Biochemist: The target is a type-4 uracil-DNA glycosylase from Actinomycetes: MVAAPRPPRFDAMTDDAALEVARVAAAAPDWPMLAAVNRPCVACPELAATRQHVVVGDVPAGGRPRFALVGEAPGATEDDTGRPFVGRSGALLDQLLGEAGLSRAEAAVLNIVKCRPPGNRTPRTPEVARCSGWLRRQLELLDPPVVVALGLSSAKWFLGPRTVLAQVRARPHAVGGRAVWATYHPSAAIRFGPNGAPRAGLLADLRAVAGTLA

The starting nanobody, numbered sequentially rather than by an antibody scheme, is: QVQLQESGGGLVQAGGSLRLSCTASGRSISDFTVGWFRQAPGKDREFVAAISRGGDYTDNAGSVKGRFTISRDNAKNTVYLQMNSLKPEDTAVYYCAALAVGLRSGLAGLLYWGQGTQVTVSS

Folding the sequences together gives this model.
């Protein structure tokens, strides 16, 4: 029996938009220049046509962030305001950070994709690949010692495409000289309710991260 | 392939104003997002202001917000930094930097620096 053909794989090494983003991002000497060249990005035509803002991310005042929070993509509220994690998911994240003894004020707050996908759909593989140059440079410039990857899409960005969240959460992974923790996205914690495993797991993982920062 | 020349620096009393210019030659400044940076003696270079290639996005360092304004005039191939309410702490060598962006150019991702212009603010 002949197996069904697999869909063609996107190849970031030959994609002009991904290569241009990587080159421009790598050349930015600091966060403000990086943000200035990121904001007019049109590497993803569908996203550029439908988003209101490129949500570049938030950084703490002065100094190296104690950690970075890296989610998937902006939602509707984030797209409206240009700020990351300011909707319902962001509010729950702030609550759980506080319960873990952490604060958003200590963190860089980022996403793997800077533009809202239409209808809040999951970002497509080419969109993640094209946007990766921005996040890679952000992490180089900010140099957080700890990264918390929020949700499977973010976890795969750091840990590889075969990542299974249940297998990688609750412990740090050494990636490029940083500790990377993978955990549930706050949207899953909302969707499964206050007694659901995602909320309990997210809080437990944030507490573990806080223990390593103390 | 592109050269940047800063001008407009000099000595000024506190509370005064200067306008710095960053003029490109060899290529149109419209291909670039441009930033101003400064370096005081014994300190690291720090960001001052940036303007996107289209001019529709600008940013300023917190220490100069409300006092400095970046602008561009593509017809004159020049980016400006208007510096008002100058303080002795603004004393530094000021550099412009241009980062090439664009889908059609093999120059995307190239960063060019000017030679710098001295600004000295006396009390």
């Amino acid at each position: 029996m002949v197996a069904a053909p697999r869909p063609p794989r996107f190849d970031a090494m030959t994609d002009d938009a991904a290569l241009e983003v990587a080159r421009v991002a790598a050349a930015a000497p600091d966060w403000p220049m990086l943000a200035a060249v990121n904001r007019p990005c049109v590497a993803c035509p569908e996203l550029a046509a439908t988003r209101q803002h490129v949500v570049v991310g938030d950084v703490p005042a002065g100094g190296r962030p104690r950690f970075a929070l890296v989610g998937e993509a902006p939602g509707a509220t984030e797209d409206d305001t240009g700020r990351p994690f300011v909707g319902r998911s962001g509010a729950l994240l702030d609550q759980l950070l506080g319960e873990a003894g952490l604060s958003r004020a200590e963190a860089a707050v980022l996403n793997i994709v800077k533009c809202r996908p239409p209808g809040n759909r999951t970002p497509r593989t080419p969109e993640v690949a094209r946007c990766s140059g921005w996040l890679r440079r952000q992490l180089e410039l900010l140099d957080p010692p700890v990264v918390v990857a929020l949700g499977l899409s973010s976890a795969k960005w750091f840990l590889g495409p075969r990542t299974v969240l249940a297998q990688v959460r609750a412990r740090p992974h050494a990636v490029g000289g940083r500790a990377v923790w993978a955990t549930y996205h706050p949207s899953a914690a909302i969707r499964f309710g206050p007694n659901g495993a995602p909320r309990a797991g997210l809080l437990a993982d944030l507490r573990a991260v806080a223990g390593t920062l103390a | 392939q592109v050269q940047l020349q800063e001008s407009g620096g000099g000595l000024v009393q506190a509370g005064g104003s200067l306008r710095l210019s960053c003029t490109a030659s060899g290529r149109s400044i419209s291909d670039f997002t441009v930033g101003w940076f400064r370096q005081a003696p014994g300190k690291d270079r720090e960001f001052v202001a940036a303007i996107s290639r289209g001019g529709d996005y600008t940013d300023n360092a917190g220490s100069v917000k409300g006092r400095f304004t970046i602008s561009r005039d593509n017809a004159k191939n020049t980016v400006y930094l208007q510096m008002n309410s100058l303080k002795p702490e603004d004393t530094a060598v000021y550099y412009c930097a241009a980062l090439a962006v664009g889908l059609r150019s093999g120059l995307a991702g190239l960063l060019y620096w000017g030679q710098g212009t001295q600004v000295t603010v006396s009390s």

All structures and binding outcomes here are computed predictions, not measurements.

How does Ala108Tyr alter the way the binder recognises the target?

Structural biologist: Ala108, in CDR3, rests against target Glu20. Predicted recognition worsens sharply with tyrosine. No reliable binding pose emerges, so there are no new contacts to inspect, but the ring may need more room than this helix face allows.

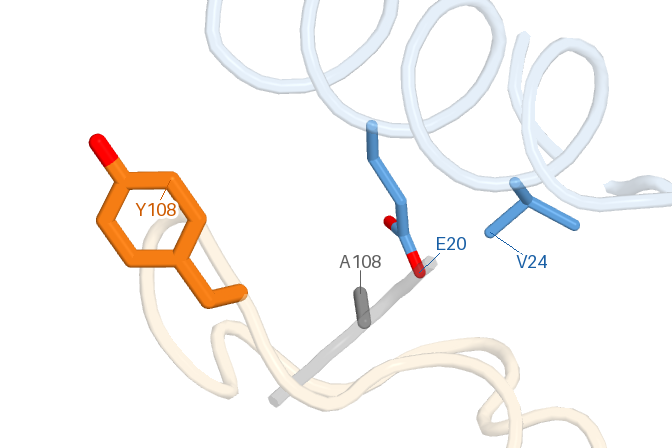
Ala108Tyr is laid onto the earlier pose, with the old side chain in gray, the new one in orange and target Glu20 and Val24 in blue. Only one of the repeated predictions is pictured each time, with dashes for its possible hydrogen bonds; the text counts only contacts that most of the models share.

Biochemist: Does Val34Met favour or disfavour predicted binding?

Structural biologist: Val34, in CDR1, only grazes target Met33. The swap strongly disfavours predicted binding, and the mutant has no convincing placement. This position usually faces the nanobody core, so methionine might disturb the support for CDR1.

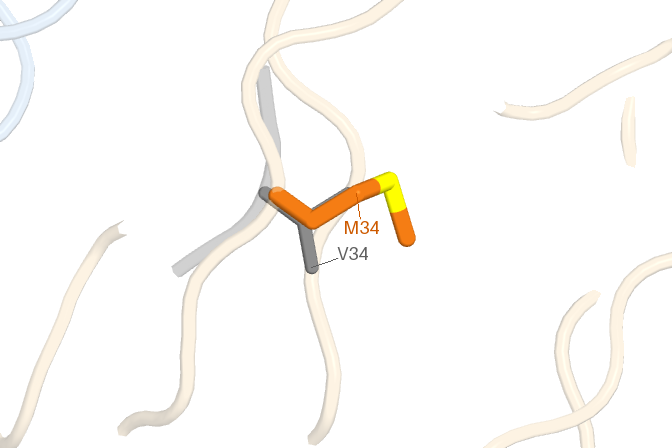
Val34Met is laid onto the earlier pose, with no target residue close enough to draw.

Biochemist: Take Tyr57Trp, Ala108Gln and Leu111Val together. Is this mutant predicted to bind more poorly than the reference, our best design so far, as my colleague thinks?

Structural biologist: Tyr57, in CDR2, lies against target Ala36 and Arg39, while in CDR3 Ala108 meets target Glu20 and Leu111 meets Pro29. Yes, predicted binding is far poorer, with no dependable pose. Three contact sites change at once, so I cannot blame any one swap.

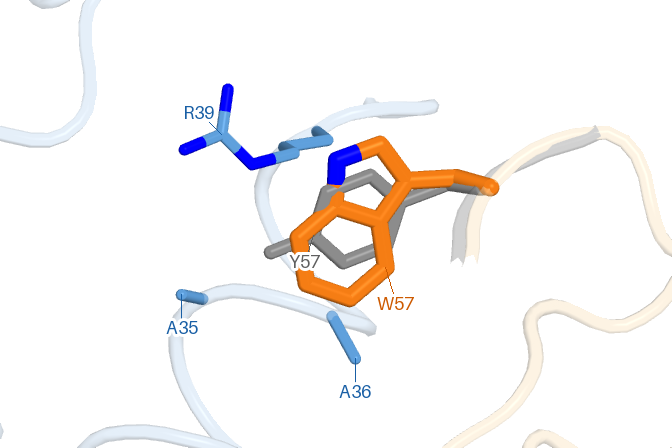
Tyr57Trp is overlaid on the earlier pose beside target Ala35, Ala36 and Arg39.

Biochemist: How does Leu99Phe alter recognition?

Structural biologist: Leu99, in CDR3, nestles among target Ala27, Ala28 and Val37. Modelled recognition worsens greatly, and the binder's placement becomes uncertain. Both side chains are hydrophobic, so shape is the likely problem: a rigid ring may not fit where leucine does.

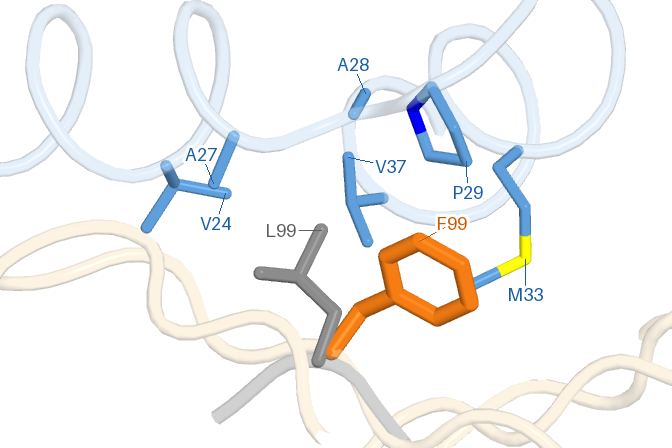
Leu99Phe is overlaid on the earlier pose among target residues including Ala27, Ala28 and Val37.

Biochemist: Does Ala100Gly favour or disfavour modelled binding?

Structural biologist: Ala100, in CDR3, just brushes target Val24. The swap favours predicted binding, and this mutant becomes the reference. Glycine makes the same faint contact, so the contacts do not explain the gain. Losing the methyl group may let the loop settle more comfortably.

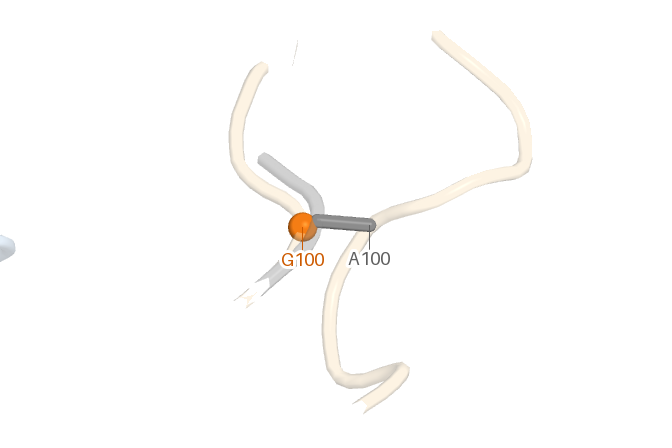
Ala100Gly is shown with no target residue near enough to draw.

Biochemist: For Tyr57Arg, my colleague expects poorer binding than the reference. What is your opinion?

Structural biologist: In this reference, Tyr57 leans on target Arg39. The mutant is actually predicted to bind more strongly, so Arg57 is carried forward with Gly100. It also lies against Arg39. Arginines can stack despite their like charges, but no new contact accounts for the improvement.

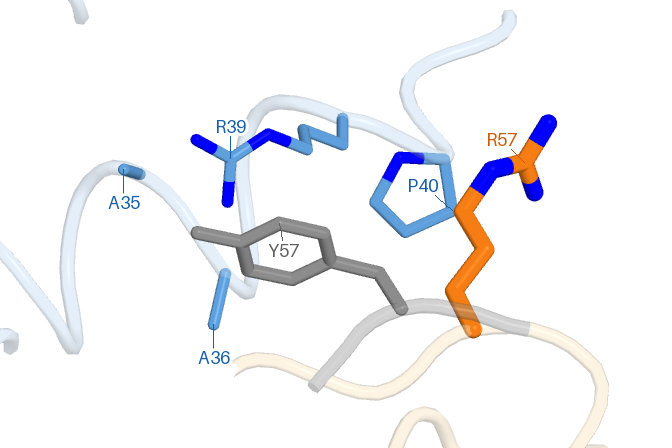
Tyr57Arg is shown beside target Ala35, Ala36, Arg39 and Pro40.

Biochemist: What does Val101Ser do to recognition?

Structural biologist: Val101, in CDR3, sits against target Val37. Predicted recognition becomes much worse, and no trustworthy pose remains. A small polar serine probably cannot replace the hydrophobic contact between two valines, though an effect on loop shape is also possible.

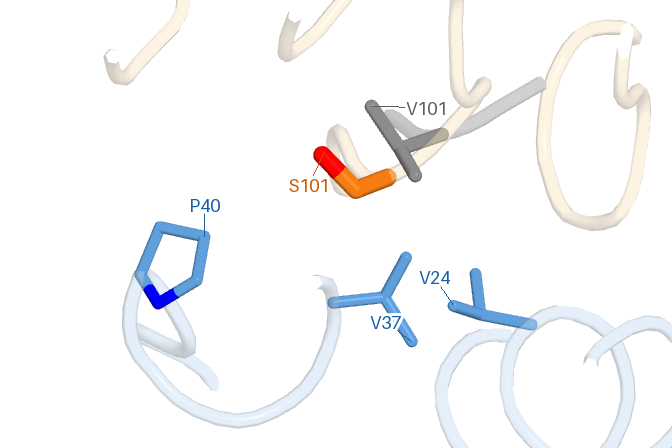
Val101Ser is shown with target Val24, Val37 and Pro40.

Biochemist: Is Ala108Val expected to favour or disfavour binding?

Structural biologist: The alanine lies against target Glu20. Valine heavily disfavours computed binding. It contacts target Arg23 instead, while binder Leu103 reaches target Asp16 and binder Val101 loses target Val37. The branched side chain seems to displace the loop, with effects well beyond its own position.

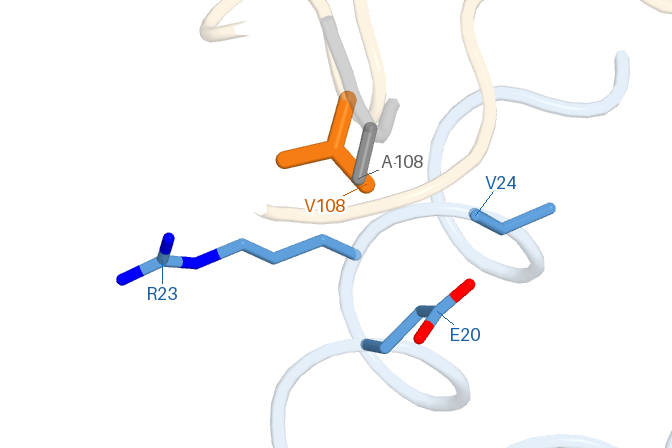
Ala108Val is shown with target Glu20, Arg23 and Val24.

Biochemist: Is the Arg53Glu mutant predicted to bind more poorly than the reference, as my colleague suspects?

Structural biologist: Arg53, in CDR2, has no consistent contact with the target. Yes, predicted binding is weaker. Glutamate finds no steady partner either, but the pose shifts, separating binder Phe37 from target Pro29 and binder Val101 from target Val37. The charge reversal presumably acts indirectly.

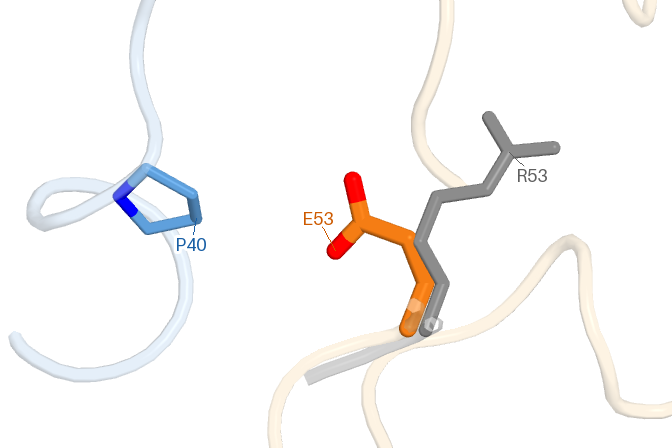
Arg53Glu is shown with target Pro40.

Biochemist: How do Arg53Glu, Arg57Tyr and Gly102Ser together alter recognition?

Structural biologist: Arg53 has no regular partner, Arg57 lies against target Arg39, and Gly102, in CDR3, skims target Glu20. Predicted recognition improves, so the reference now carries Glu53, Gly100 and Ser102, with Tyr57 restored.

That tyrosine contacts target Ala36 and Arg39 and hydrogen bonds to the latter. Glu53 only grazes target Pro40, and Ser102 grazes Glu20. Binder Leu103 gains target Asp16 and Arg23, and binder Thr33 gains Ala36. Meanwhile, binder Thr33 and Leu99 lose target Met33, and binder Asp59 loses its salt bridge to Arg39. The new packing may outweigh those losses, but no single swap can take the credit. Since Arg53Glu alone is unfavourable, its companions may offset or change its effect.

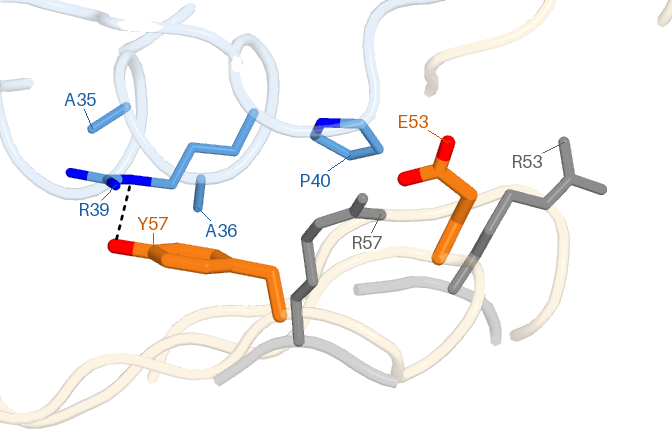
Arg57Tyr and Arg53Glu are shown with target Ala35, Ala36, Arg39 and Pro40.

Biochemist: Does combining Thr33Asp, Gly100Lys and Gly109Ser favour or disfavour computed binding?

Structural biologist: Thr33, in CDR1, rests on target Ala36 and Val37. In CDR3, Gly100 brushes target Val24, and Gly109 brushes Arg23, Val24 and Ala27. The combination strongly disfavours predicted binding and yields no credible pose. Placing charges against these mostly nonpolar residues could be costly, as could crowding the glycine sites, but the effects cannot be separated.

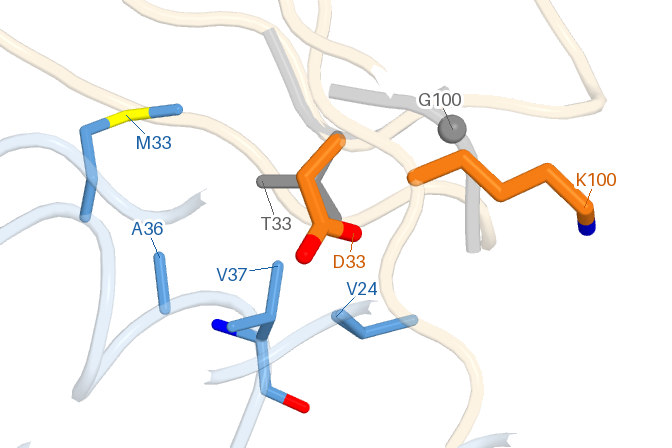
Thr33Asp and Gly100Lys are laid onto the earlier pose with target Val24, Met33, Ala36 and Val37.

Biochemist: With Ala108Ser, my colleague expects weaker binding than the reference. Do you agree?

Structural biologist: Ala108 now makes only light contact with target Glu20, Arg23 and Val24. Yes, modelled binding is weaker. Serine hydrogen bonds to Glu20, but binder Leu103 loses its packing against target Asp16 and Arg23. The added hydrogen bond apparently does not repay that loss.

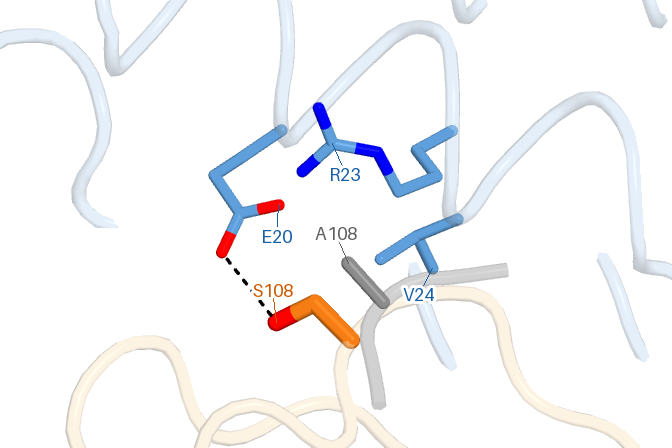
Ala108Ser is shown beside target Glu20, Arg23 and Val24.

Biochemist: How does Ala108Asn change recognition?

Structural biologist: The alanine again skims target Glu20, Arg23 and Val24. Predicted recognition worsens. Asparagine touches them just as lightly, while binder Leu103 loses target Arg23. The larger amide seems to disturb nearby packing and offer nothing in return.

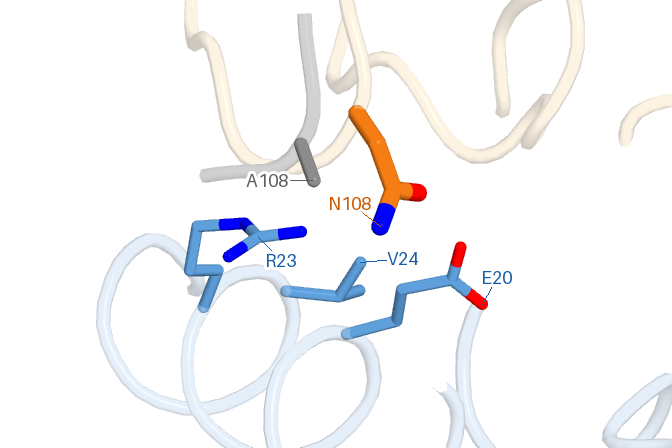
Ala108Asn is shown beside target Glu20, Arg23 and Val24.

Biochemist: Is Ala108Ile favourable or unfavourable for modelled binding?

Structural biologist: It replaces the same lightly touching alanine, and is predicted to be unfavourable. Isoleucine presses against target Glu20 and Val24, but binder Leu103 loses target Asp16 and Arg23 and its backbone hydrogen bond to Glu20. I infer that alanine suits this site because its small size lets the loop lie close to the helix.

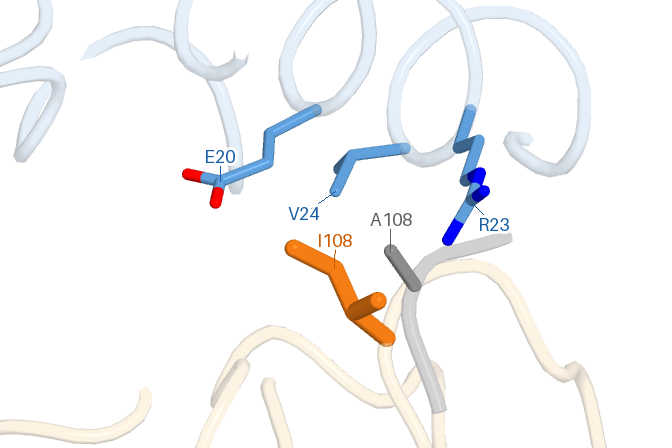
Ala108Ile is shown beside target Glu20, Arg23 and Val24.

Biochemist: Consider Gly35Glu, Ser102Met and Leu103Phe together. Is predicted binding poorer than the reference, as my colleague thinks?

Structural biologist: Gly35, in CDR1, grazes target Met33, and Ser102 grazes Glu20. Leu103 lies across target Asp16, Leu19, Glu20 and Arg23, with that backbone hydrogen bond. Yes, computed binding is far poorer, with no reliable pose. Replacing such a well-seated leucine is a plausible cause, but so is putting a charge beside Met33.

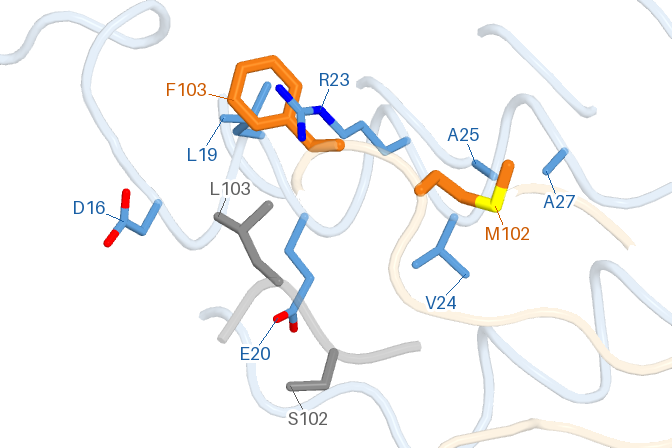
Leu103Phe and Ser102Met are overlaid on the earlier pose near target residues including Asp16, Leu19, Glu20 and Arg23.

Biochemist: How do Glu53Leu, Leu99Ile and Gly109Leu affect recognition?

Structural biologist: Glu53 brushes target Pro40, Leu99 sits among Ala27, Ala28 and Val37, and Gly109 skims Arg23, Val24 and Ala27. Predicted recognition worsens greatly, leaving the pose unresolved. Branching nearer the backbone at 99 or added bulk at 109 could spoil the fit, though neither swap appears alone.

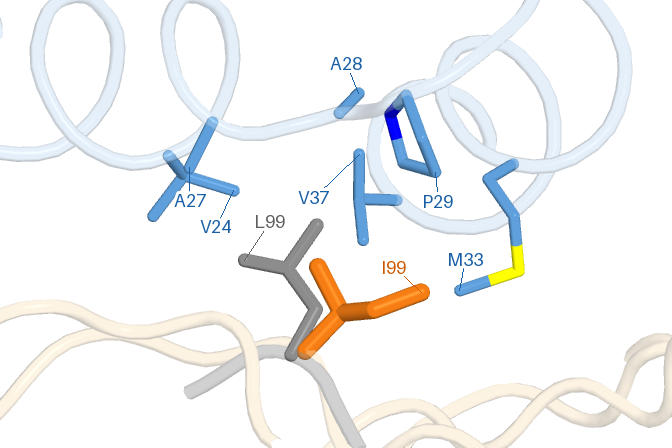
Leu99Ile is laid onto the earlier pose among target residues including Ala27, Ala28 and Val37.

Biochemist: Is Gly35Leu expected to favour or disfavour binding?

Structural biologist: Gly35 has only a glancing contact with target Met33. The swap does neither: predicted binding is comparable, and the reference keeps glycine. Leucine meets target Ala36 in a shifted pose. Binder Thr33 trades target Ala36 and Val37 for Pro40, framework Phe37 and Phe47 gain Ala36, and Phe37 loses target Asp30. Gains and losses appear to cancel.

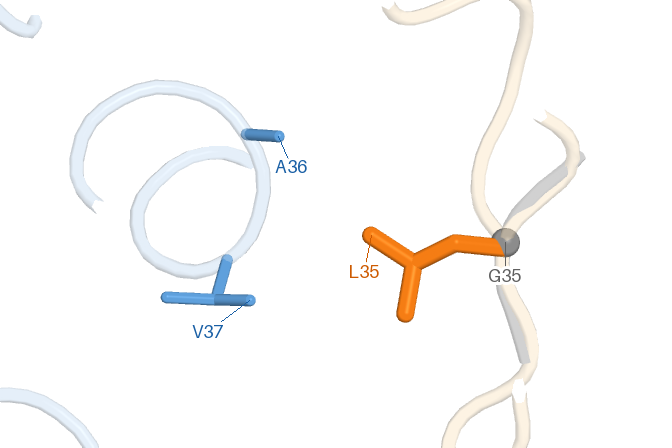
Gly35Leu is shown with target Ala36 and Val37, with the old binder laid onto the new pose.

Biochemist: For Tyr57Trp, Asp59Leu and Leu111Ile together, my colleague expects poorer binding than the reference. What is your view?

Structural biologist: Tyr57 contacts target Ala36 and hydrogen bonds to Arg39, Asp59 in CDR2 grazes target Pro32, and Leu111 rests on Pro29. Predicted binding is indeed much poorer, without a convincing pose. Both mutants containing Trp57 fare badly, but both also change Leu111 and another residue, so the cause remains open.

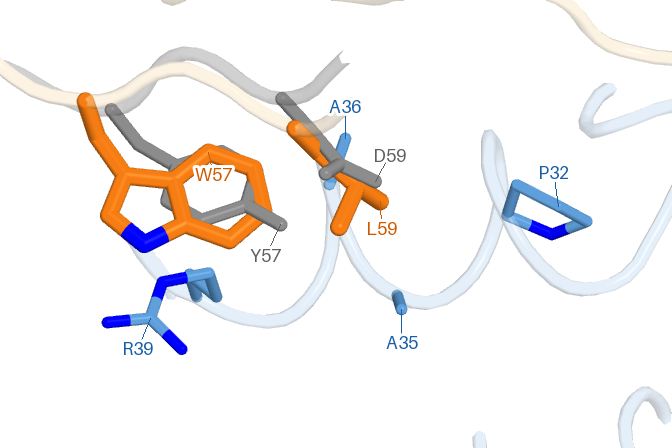
Tyr57Trp and Asp59Leu are shown with target Pro32, Ala35, Ala36 and Arg39.

Biochemist: Which design is best overall?

Structural biologist: The one carrying Arg53Glu, Ala100Gly and Gly102Ser. It is predicted to bind far better than the start, with a confidently modelled interface. Its sequence is: QVQLQESGGGLVQAGGSLRLSCTASGRSISDFTVGWFRQAPGKDREFVAAISEGGDYTDNAGSVKGRFTISRDNAKNTVYLQMNSLKPEDTAVYYCAALGVSLRSGLAGLLYWGQGTQVTVSS

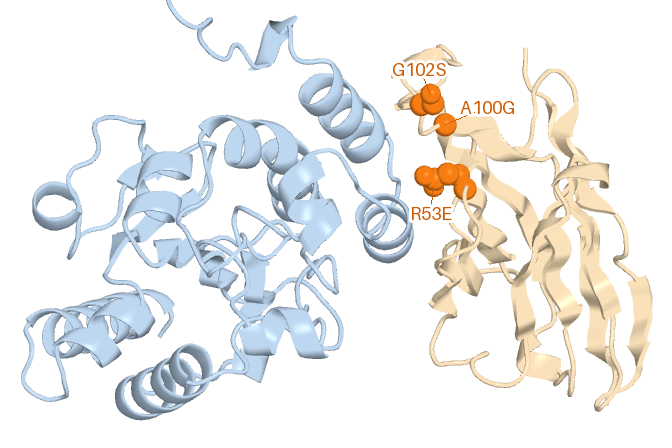
The final complex shows the target in pale blue and the binder in pale orange, with side chains that differ from the start as orange spheres.

Biochemist: What does this target want from a binder?

Structural biologist: The predictions favour closely fitted, largely nonpolar packing across two helices and the loop between them. CDR3 supplies leucines: Leu99 against target Ala27, Ala28 and Val37, Leu103 along Asp16, Leu19, Glu20 and Arg23, and Leu111 on Pro29. The framework adds Phe37 against target Asp30 and Met33 and Phe47 against Pro32, though neither is varied. Binder Thr33 covers target Ala36 and Val37. Position 57 meets target Arg39, with arginine preferred as a single swap but hydrogen-bonding tyrosine present in the best combination.

Around these contacts, the predictions favour glycine at binder position 100, alanine at 108, and retaining valine at 34 and 101. They argue against enlarging 108, even to gain a hydrogen bond, and against phenylalanine at 99. Glu53 and Ser102 are supported only in combination, and the cautions against charges at 33, 35 and 100 or bulk at 109 likewise rest only on combined swaps.